# Nanobody substitutions against a YlxR domain-containing protein

A histidine supplied the only aromatic ring at this site on a YlxR domain-containing protein from Actinomycetota. It lay in a helix among isoleucines and glutamates, beside a largely hydrophobic strand and a short loop. All structures and outcomes here came from computation, and none was measured in the laboratory.

Target sequence: MSGNISEPIRSCIGCRQRRPQTALVRLTRTPSGIVVGGPSAGRGAWLCRDERSGSSANAECFDKAIANRGFARAWRGSVSAQEERIIREHIGLEADEDTERDGH

Starting nanobody: EVQLVESGGGLVEAGGSLRLSCVASGLTSSISSMAWFRQVPGQEREFVSHILWRSGSTYYADSVKGRFTISRDNAKNAMYLQMNELKPDDTAVYYCAATRLRILGGFSKDAADFWGQGTQVTVSS

Predicted structure:
């Protein structure tokens, strides 16, 4: 409850719960594509990690984010059906694994 | 500081198969994604296939889905493209590309930090 909270806190765009960044997966839309994790320019869309795998995003939170247009709000712009399909196809396989090497 | 070297190109009859290899060397710990592109003279480089280095997650251009398979061997720092059911339209120079970014889906050529020199694939009728 009160533990160590020096980490930045973000809200999941699906369930809206506030959580430490380490409990979330970050997705950023860039001119080069949708980038997962890491420090990248632009606004992040944050989703709860899947509790069982820890390496993928929570599927229920993803579905909620689609239903409530969470990606469009987080990225402050329209999101195409193709972009949503790409995220859906890859979100269970892509987590912020780079955080263990992030410190630079 | 990362060098990419393609191999495996050649001449093959339509319907045949080829396997391309790309070996990365140098400061390869910075690579997060690798991809294959191809180019016909007079046209821009076209995305073919992409693999996320750590997870093995893959993405394919629609024109090659079901015929091409990308794979990797992290221990050898190598990426492969198995090309089956080749068509004359697959004739191109194939390039290996790599980036520090973890990119979902298609891989924009502008995201590539490193490129190989290319290997020619020619599919005859």
């Amino acid at each position: 409850m009160s533990g160590n909270i020096s980490e930045p806190i973000r809200s999941c765009i699906g369930c809206r719960q506030r959580r430490p960044q380490t409990a979330l997966v970050r997705l950023t839309r860039t001119p080069s594509g949708i980038v997962v994790g890491g420090p990248s320019a632009g606004r992040g869309a944050w989703l709860c990690r899947d509790e069982r795998s820890g390496s993928s995003a929570n599927a229920e939170c993803f579905d909620k984010a689609i239903a409530n247009r969470g990606f469009a709000r987080a990225w402050r712009g329209s999101v195409s059906a193709q972009e949503e399909r790409i995220i859906r196809e890859h979100i269970g396989l892509e987590a912020d694994e780079d955080t263990e090497r992030d410190g630079h | 500081e990362v060098q990419l070297v393609e191999s495996g190109g050649g001449l093959v009859e339509a319907g045949g198969s080829l396997r391309l290899s790309c070996v990365a060397s140098g400061l390869t710990s910075s690579i997060s994604s690798m991809a294959w592109f191809r180019q016909v003279p007079g046209q821009e480089r076209e995305f073919v296939s992409h693999i996320l280095w750590r997870s093995g997650s893959t993405y394919y251009a629609d024109s090659v889905k079901g015929r091409f398979t990308i794979s990797r061997d992290n221990a050898k720092n190598a990426m492969y493209l198995q090309m089956n059911e080749l068509k004359p339209d697959d004739t191109a120079v194939y390039y290996c590309a790599a980036t520090r970014l973890r990119i979902l889906g298609g891989f924009s050529k502008d995201a590539a930090d490193f490129w190989g020199q290319g290997t020619q694939v020619t599919v005859s009728s």

Numbering is sequential along each chain, with no antibody scheme applied. In the starting model, the nanobody's CDR3 lay along the target's I34–V36 strand, held by backbone hydrogen bonds, while CDR2 reached target E94. Each mutant was built on, and compared with, the template, meaning the best design up to that point. All substitutions were in the nanobody.

## R102E, L104F and D110R

In CDR3, R102 formed a backbone hydrogen bond with target V36 and a salt bridge with E94. L104 bonded to the backbone of I34 and packed against I34, V36, H90 and E94, while D110 only grazed target S32.

The mutant ranked far lower and could not be placed reliably on the target. Glutamate may have been repelled by E94, or phenylalanine may have crowded the leucine's seat, but the effects could not be separated.

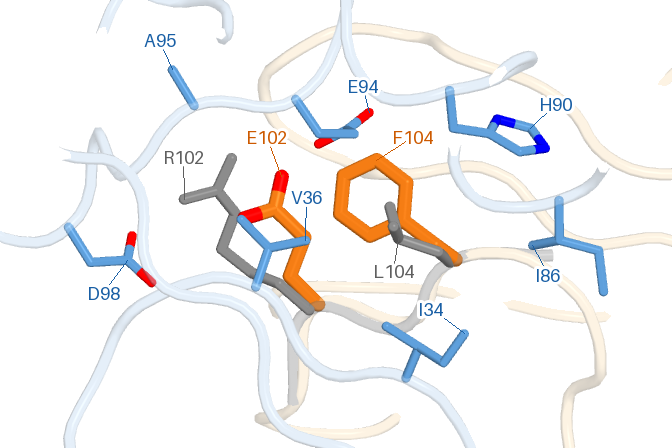
L104F and R102E near target I34, V36, H90 and E94, with old side chains gray, new ones orange and target residues blue. These views use one predicted model apiece and draw its polar contacts as dashes; the description keeps to bonds found in a majority of the models.

## L104M

The same leucine, lying between the target's strand and H90, was now replaced alone.

The result was a predicted loss, with no dependable pose. Methionine is also hydrophobic, so greasiness alone seemed insufficient here. A compact, branched side chain may have fitted better than a long, flexible one.

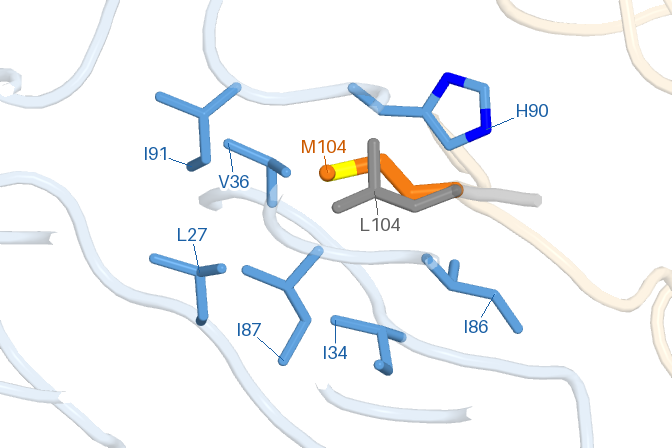
L104M among target I34, V36, I87 and H90.

## Y59H and S108R

Y59 in CDR2 lightly touched target Q82, and S108 in CDR3 rested against S32 in the target's loop.

Together the substitutions were predicted to destabilize the complex, and the binding geometry became uncertain. Arginine may have been too large beside the loop, although the histidine could equally have been responsible.

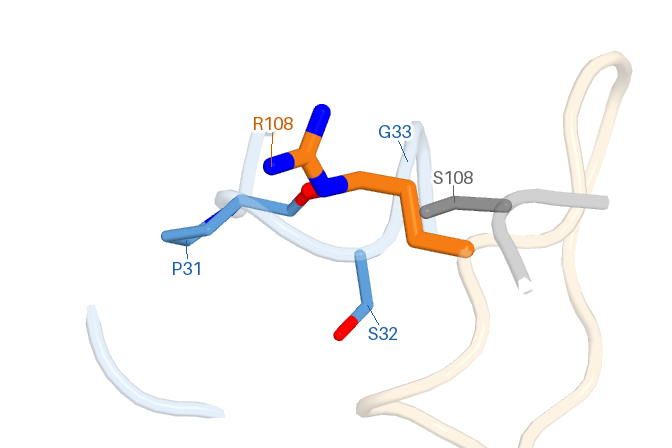
S108R beside target P31, S32 and G33.

## L101R

L101 in CDR3 made a hydrophobic contact with V35 on the target's strand.

This mutant ranked lower and yielded no trustworthy arrangement of the chains. A valine side chain offers nothing to compensate a charge, which probably made arginine a poor partner.

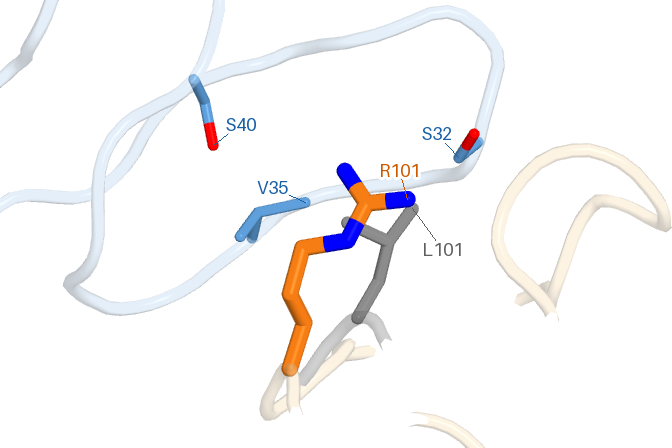
L101R near target S32, V35 and S40.

## A111S

A111, late in CDR3, just brushed target S32.

Adding a hydroxyl brought a predicted loss and left the pose unresolved. So faint an original contact did not explain the result.

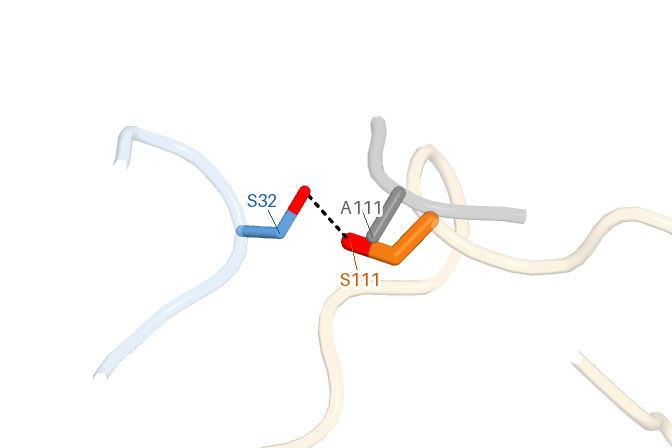
A111S next to target S32.

## R102Y and S108Y

Tyrosines replaced both R102, the partner of target V36 and E94, and S108, which lay against target S32.

The pair ranked below the template, without a convincing pose. Tyrosine could not reproduce the salt bridge, and a ring at 108 may have been too bulky, but neither was tested alone.

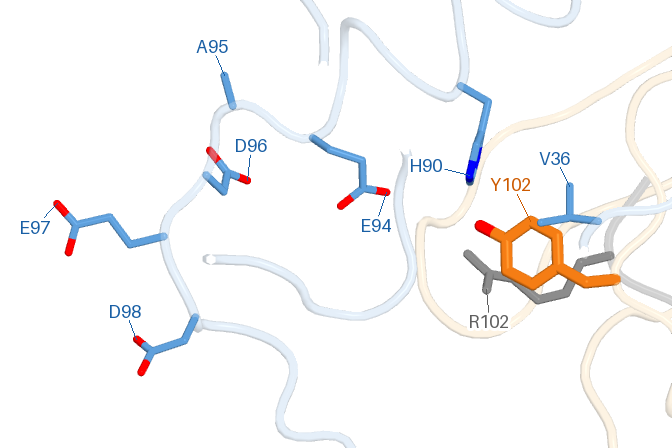
R102Y near target V36, H90 and E94.

## R102E, G105I and K109D

All three positions lay in CDR3. R102 engaged target V36 and E94, G105 had only a glancing contact with I86, and K109 had no consistent partner.

The combination was predicted to destabilize the complex, and no reliable pose emerged. Turning two positive residues negative plausibly hurt near the target's acidic stretch around E94. The outcome said little about the isoleucine itself.

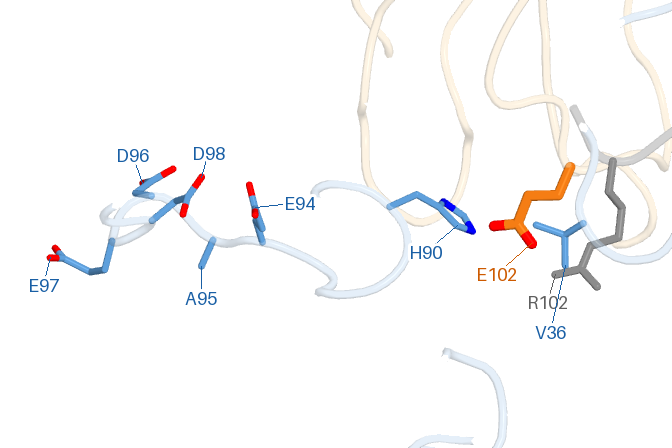
R102E with target V36, E94, D96 and E97.

## G105I

This time G105, which had no side chain to offer the nearby target I86, was changed alone.

The mutant ranked higher and became the template. I105 made a backbone hydrogen bond with target I34 and packed against I34, E83 and I86, while neighbouring L104 gave up its packing on I34 and H90. The isoleucine probably filled a hydrophobic gap between strand and helix, and its β-branching suited an extended backbone. In hindsight, the preceding loss pointed to the charge reversals.

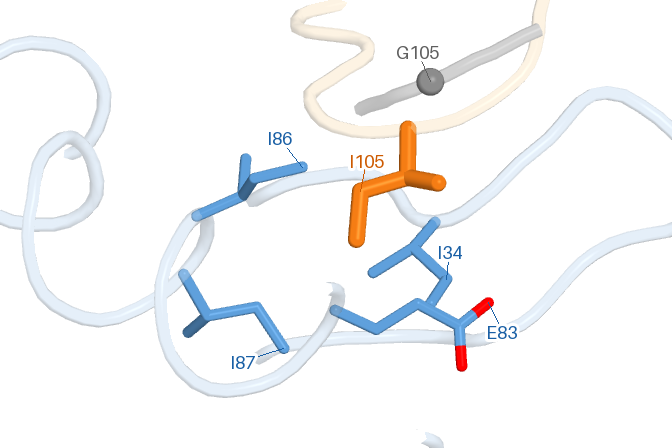
G105I among target I34, E83, I86 and I87.

## L101I

L101, still against target V35, was exchanged for its isomer.

A large predicted loss followed, and the nanobody had no well-defined placement. Isoleucine keeps the size and hydrophobicity but branches closer to the backbone. Taken with L101R, this suggested that the position depended on leucine's particular shape.

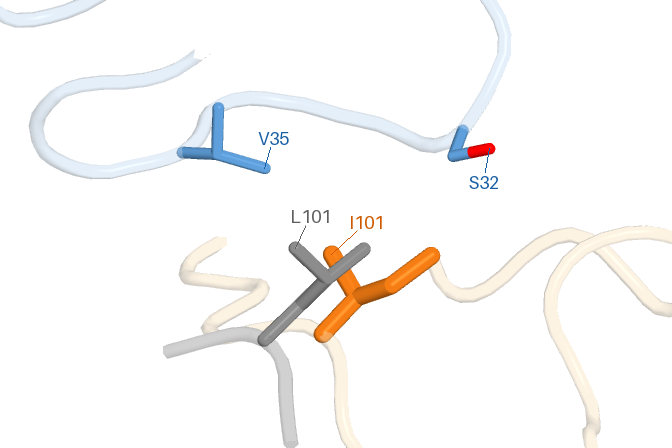
L101I near target S32 and V35.

## F107Y

F107 in CDR3 made only marginal contact with target S32.

With a hydroxyl on the ring, the design ranked far lower and lacked a credible pose. The old contact gave no explanation for a drop of that size.

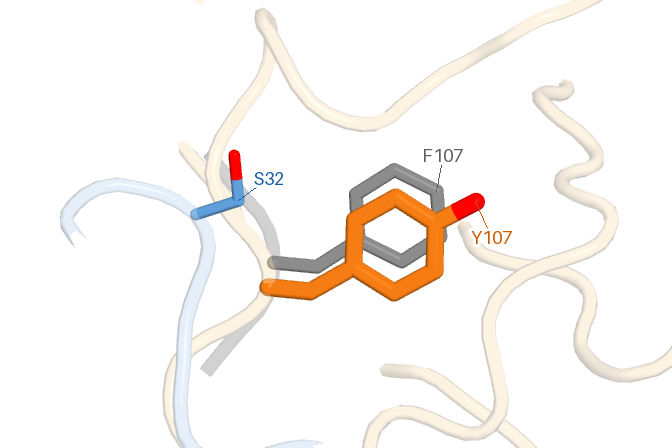
F107Y beside target S32.

## I103K

I103 in CDR3 lay against target V35 in this template.

Lysine was predicted to destabilize the complex severely, and the pose could not be established. It likely put a charge against nonpolar surface while removing a β-branched residue from the segment that paired with the target's strand.

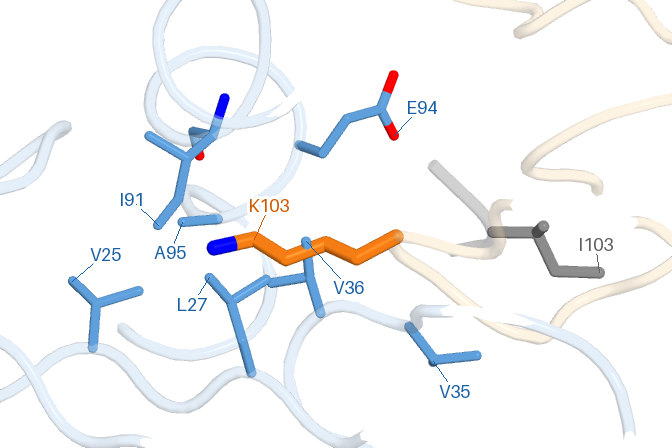
I103K near target L27, V35, V36 and I91.

## S32N, L52R and L104W

The nanobody's own S32, in CDR1, had no lasting target contact. L52 in CDR2 leaned on target H90, and L104 bonded to the I34 backbone while packing against V36, I87 and E94.

The predicted loss was large, with no reliable model of the complex. Tryptophan may have overfilled the space at 104, or arginine may have disturbed the packing on H90, but no single substitution could be blamed.

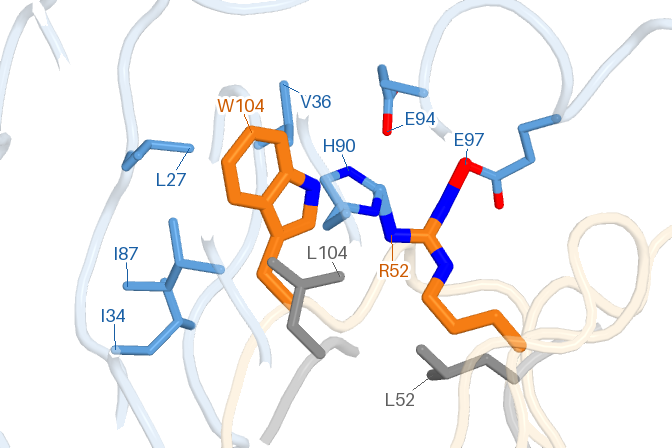
L104W and L52R near target V36, I87, H90 and E94.

## I105V

I105 was bonded to the backbone of target I34 and nestled against I34, E83 and I86.

The shorter side chain ranked lower. V105 kept the backbone bond and the packing on I34 and I86 but no longer reached E83. Isoleucine's extra carbon apparently helped fill the space against the helix.

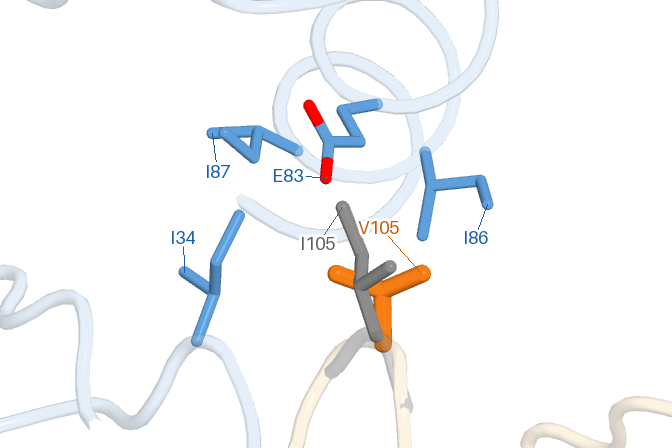
I105V with target I34, E83 and I86.

## G106V and F107Y

G106 in CDR3 skimmed target S32 and G33, and F107 skimmed S32.

This pair produced a predicted gain and was carried forward as the template. V106 still hardly touched the target. Y107, however, hydrogen-bonded to R29 and E83, made a backbone bond with S32, and packed along P31, S32, G33 and I34. R102 recovered its salt bridge with target E94, while packing of L104 on E94 and of S108 on S32 was lost.

Because F107Y alone had ranked far lower on the same template, the tyrosine appeared to need the valine. Replacing a flexible glycine may have set the loop so that the ring faced the target. G106V was not tested alone.

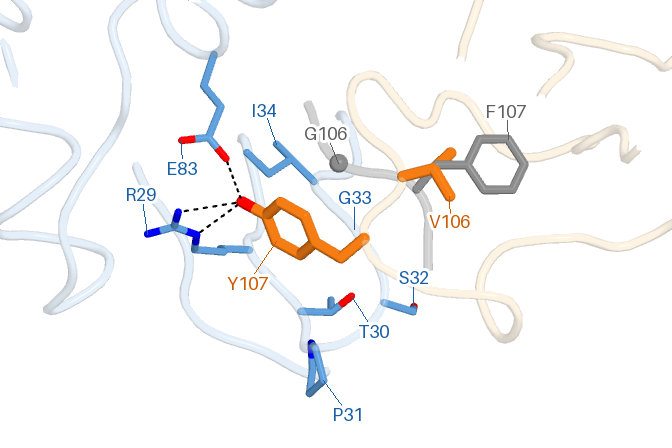
F107Y and G106V near target R29, S32, G33, I34 and E83.

## Y107L

Y107 lay along target P31–I34, with hydrogen bonds to R29, E83 and the S32 backbone.

Leucine ranked far below the template and gave no dependable pose. It has neither a flat ring to lay on the loop nor a hydroxyl for the charged residues, and losing either could have mattered.

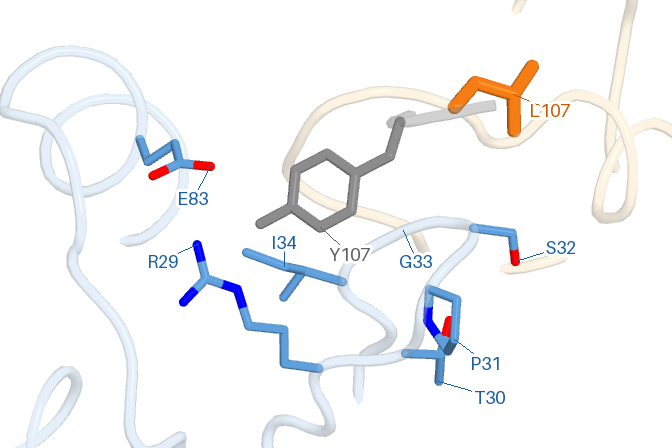
Y107L near target R29, S32, I34 and E83.

## S108N

S108 now met the target through a backbone hydrogen bond with S32.

Asparagine was predicted to stabilize the complex, and this mutant became the template. N108 hydrogen-bonded to the backbone of target P31 and rested on S32, although Y107 stopped packing against P31. A short amide probably had the reach to meet the loop's backbone without the bulk of arginine or tyrosine.

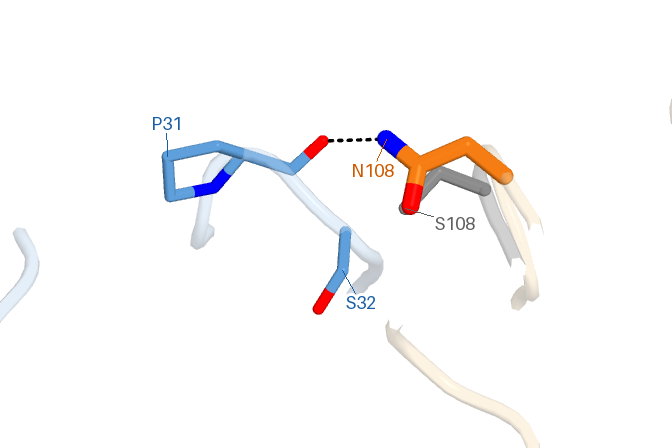
S108N beside target P31 and S32.

## L52M, G56N and L104I

Neither L52 nor G56 in CDR2 held a steady target contact in this template. L104 bonded to the backbone of target I34 and packed against V36, I87 and H90.

The mutant ranked higher, and all three substitutions were kept. M52 reached target H90, and I104 added packing on I34 to the leucine's contacts. N56 found no regular partner, and Y59 lost its contact with target Q82. Methionine's reach or isoleucine's snug, branched shape may have helped, but their contributions were not isolated.

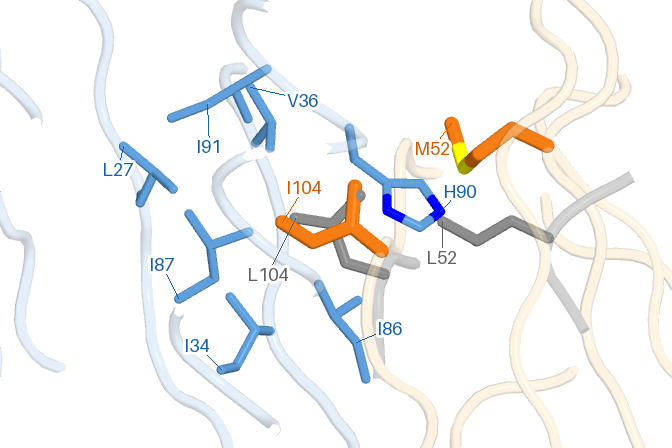
L104I and L52M near target I34, V36, I87 and H90.

## The resulting design

That mutant was the best design overall and ranked far higher than the start, with a confidently predicted interface. It carried L52M, G56N, L104I, G105I, G106V, F107Y and S108N.

Final nanobody: EVQLVESGGGLVEAGGSLRLSCVASGLTSSISSMAWFRQVPGQEREFVSHIMWRSNSTYYADSVKGRFTISRDNAKNAMYLQMNELKPDDTAVYYCAATRLRIIIVYNKDAADFWGQGTQVTVSS

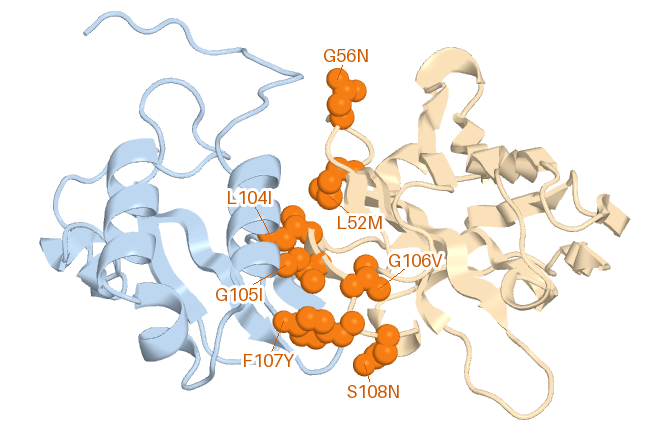
The whole final complex, with the target pale blue, the nanobody pale orange and side chains that differ from the start as orange spheres.

## What the predictions favored on this target

The predictions favored a CDR3 that paired with the target's strand, through backbone bonds from R102 to V36 and from I104 and I105 to I34. Branched aliphatic side chains at 104 and 105 filled the surface between that strand and the helix bearing I86, I87 and H90. Leucine at 101, against V35, and isoleucine at 103 were best left in place.

At the target's loop, the preference was for tyrosine at 107, reaching R29 and E83, but only alongside valine at 106. Asparagine at 108 suited the P31 backbone, with A111 against S32. CDR2 covered the helix, with M52 and S57 on H90, S57 bonded to the E89 backbone, and Y59 on I86. Framework K65 remained near the like-charged target R85, an untested liability.

The predictions disfavored positive charge at 101 or 103, a smaller residue at 105, leucine at 107, and even the modest changes L101I, L104M and A111S. Aromatics at 104, bulky residues at 108 and replacements of R102 also ranked lower, though only in combinations. The salt bridge from R102 to E94 was absent from the final model, where the arginine instead bonded to the backbone of target H90.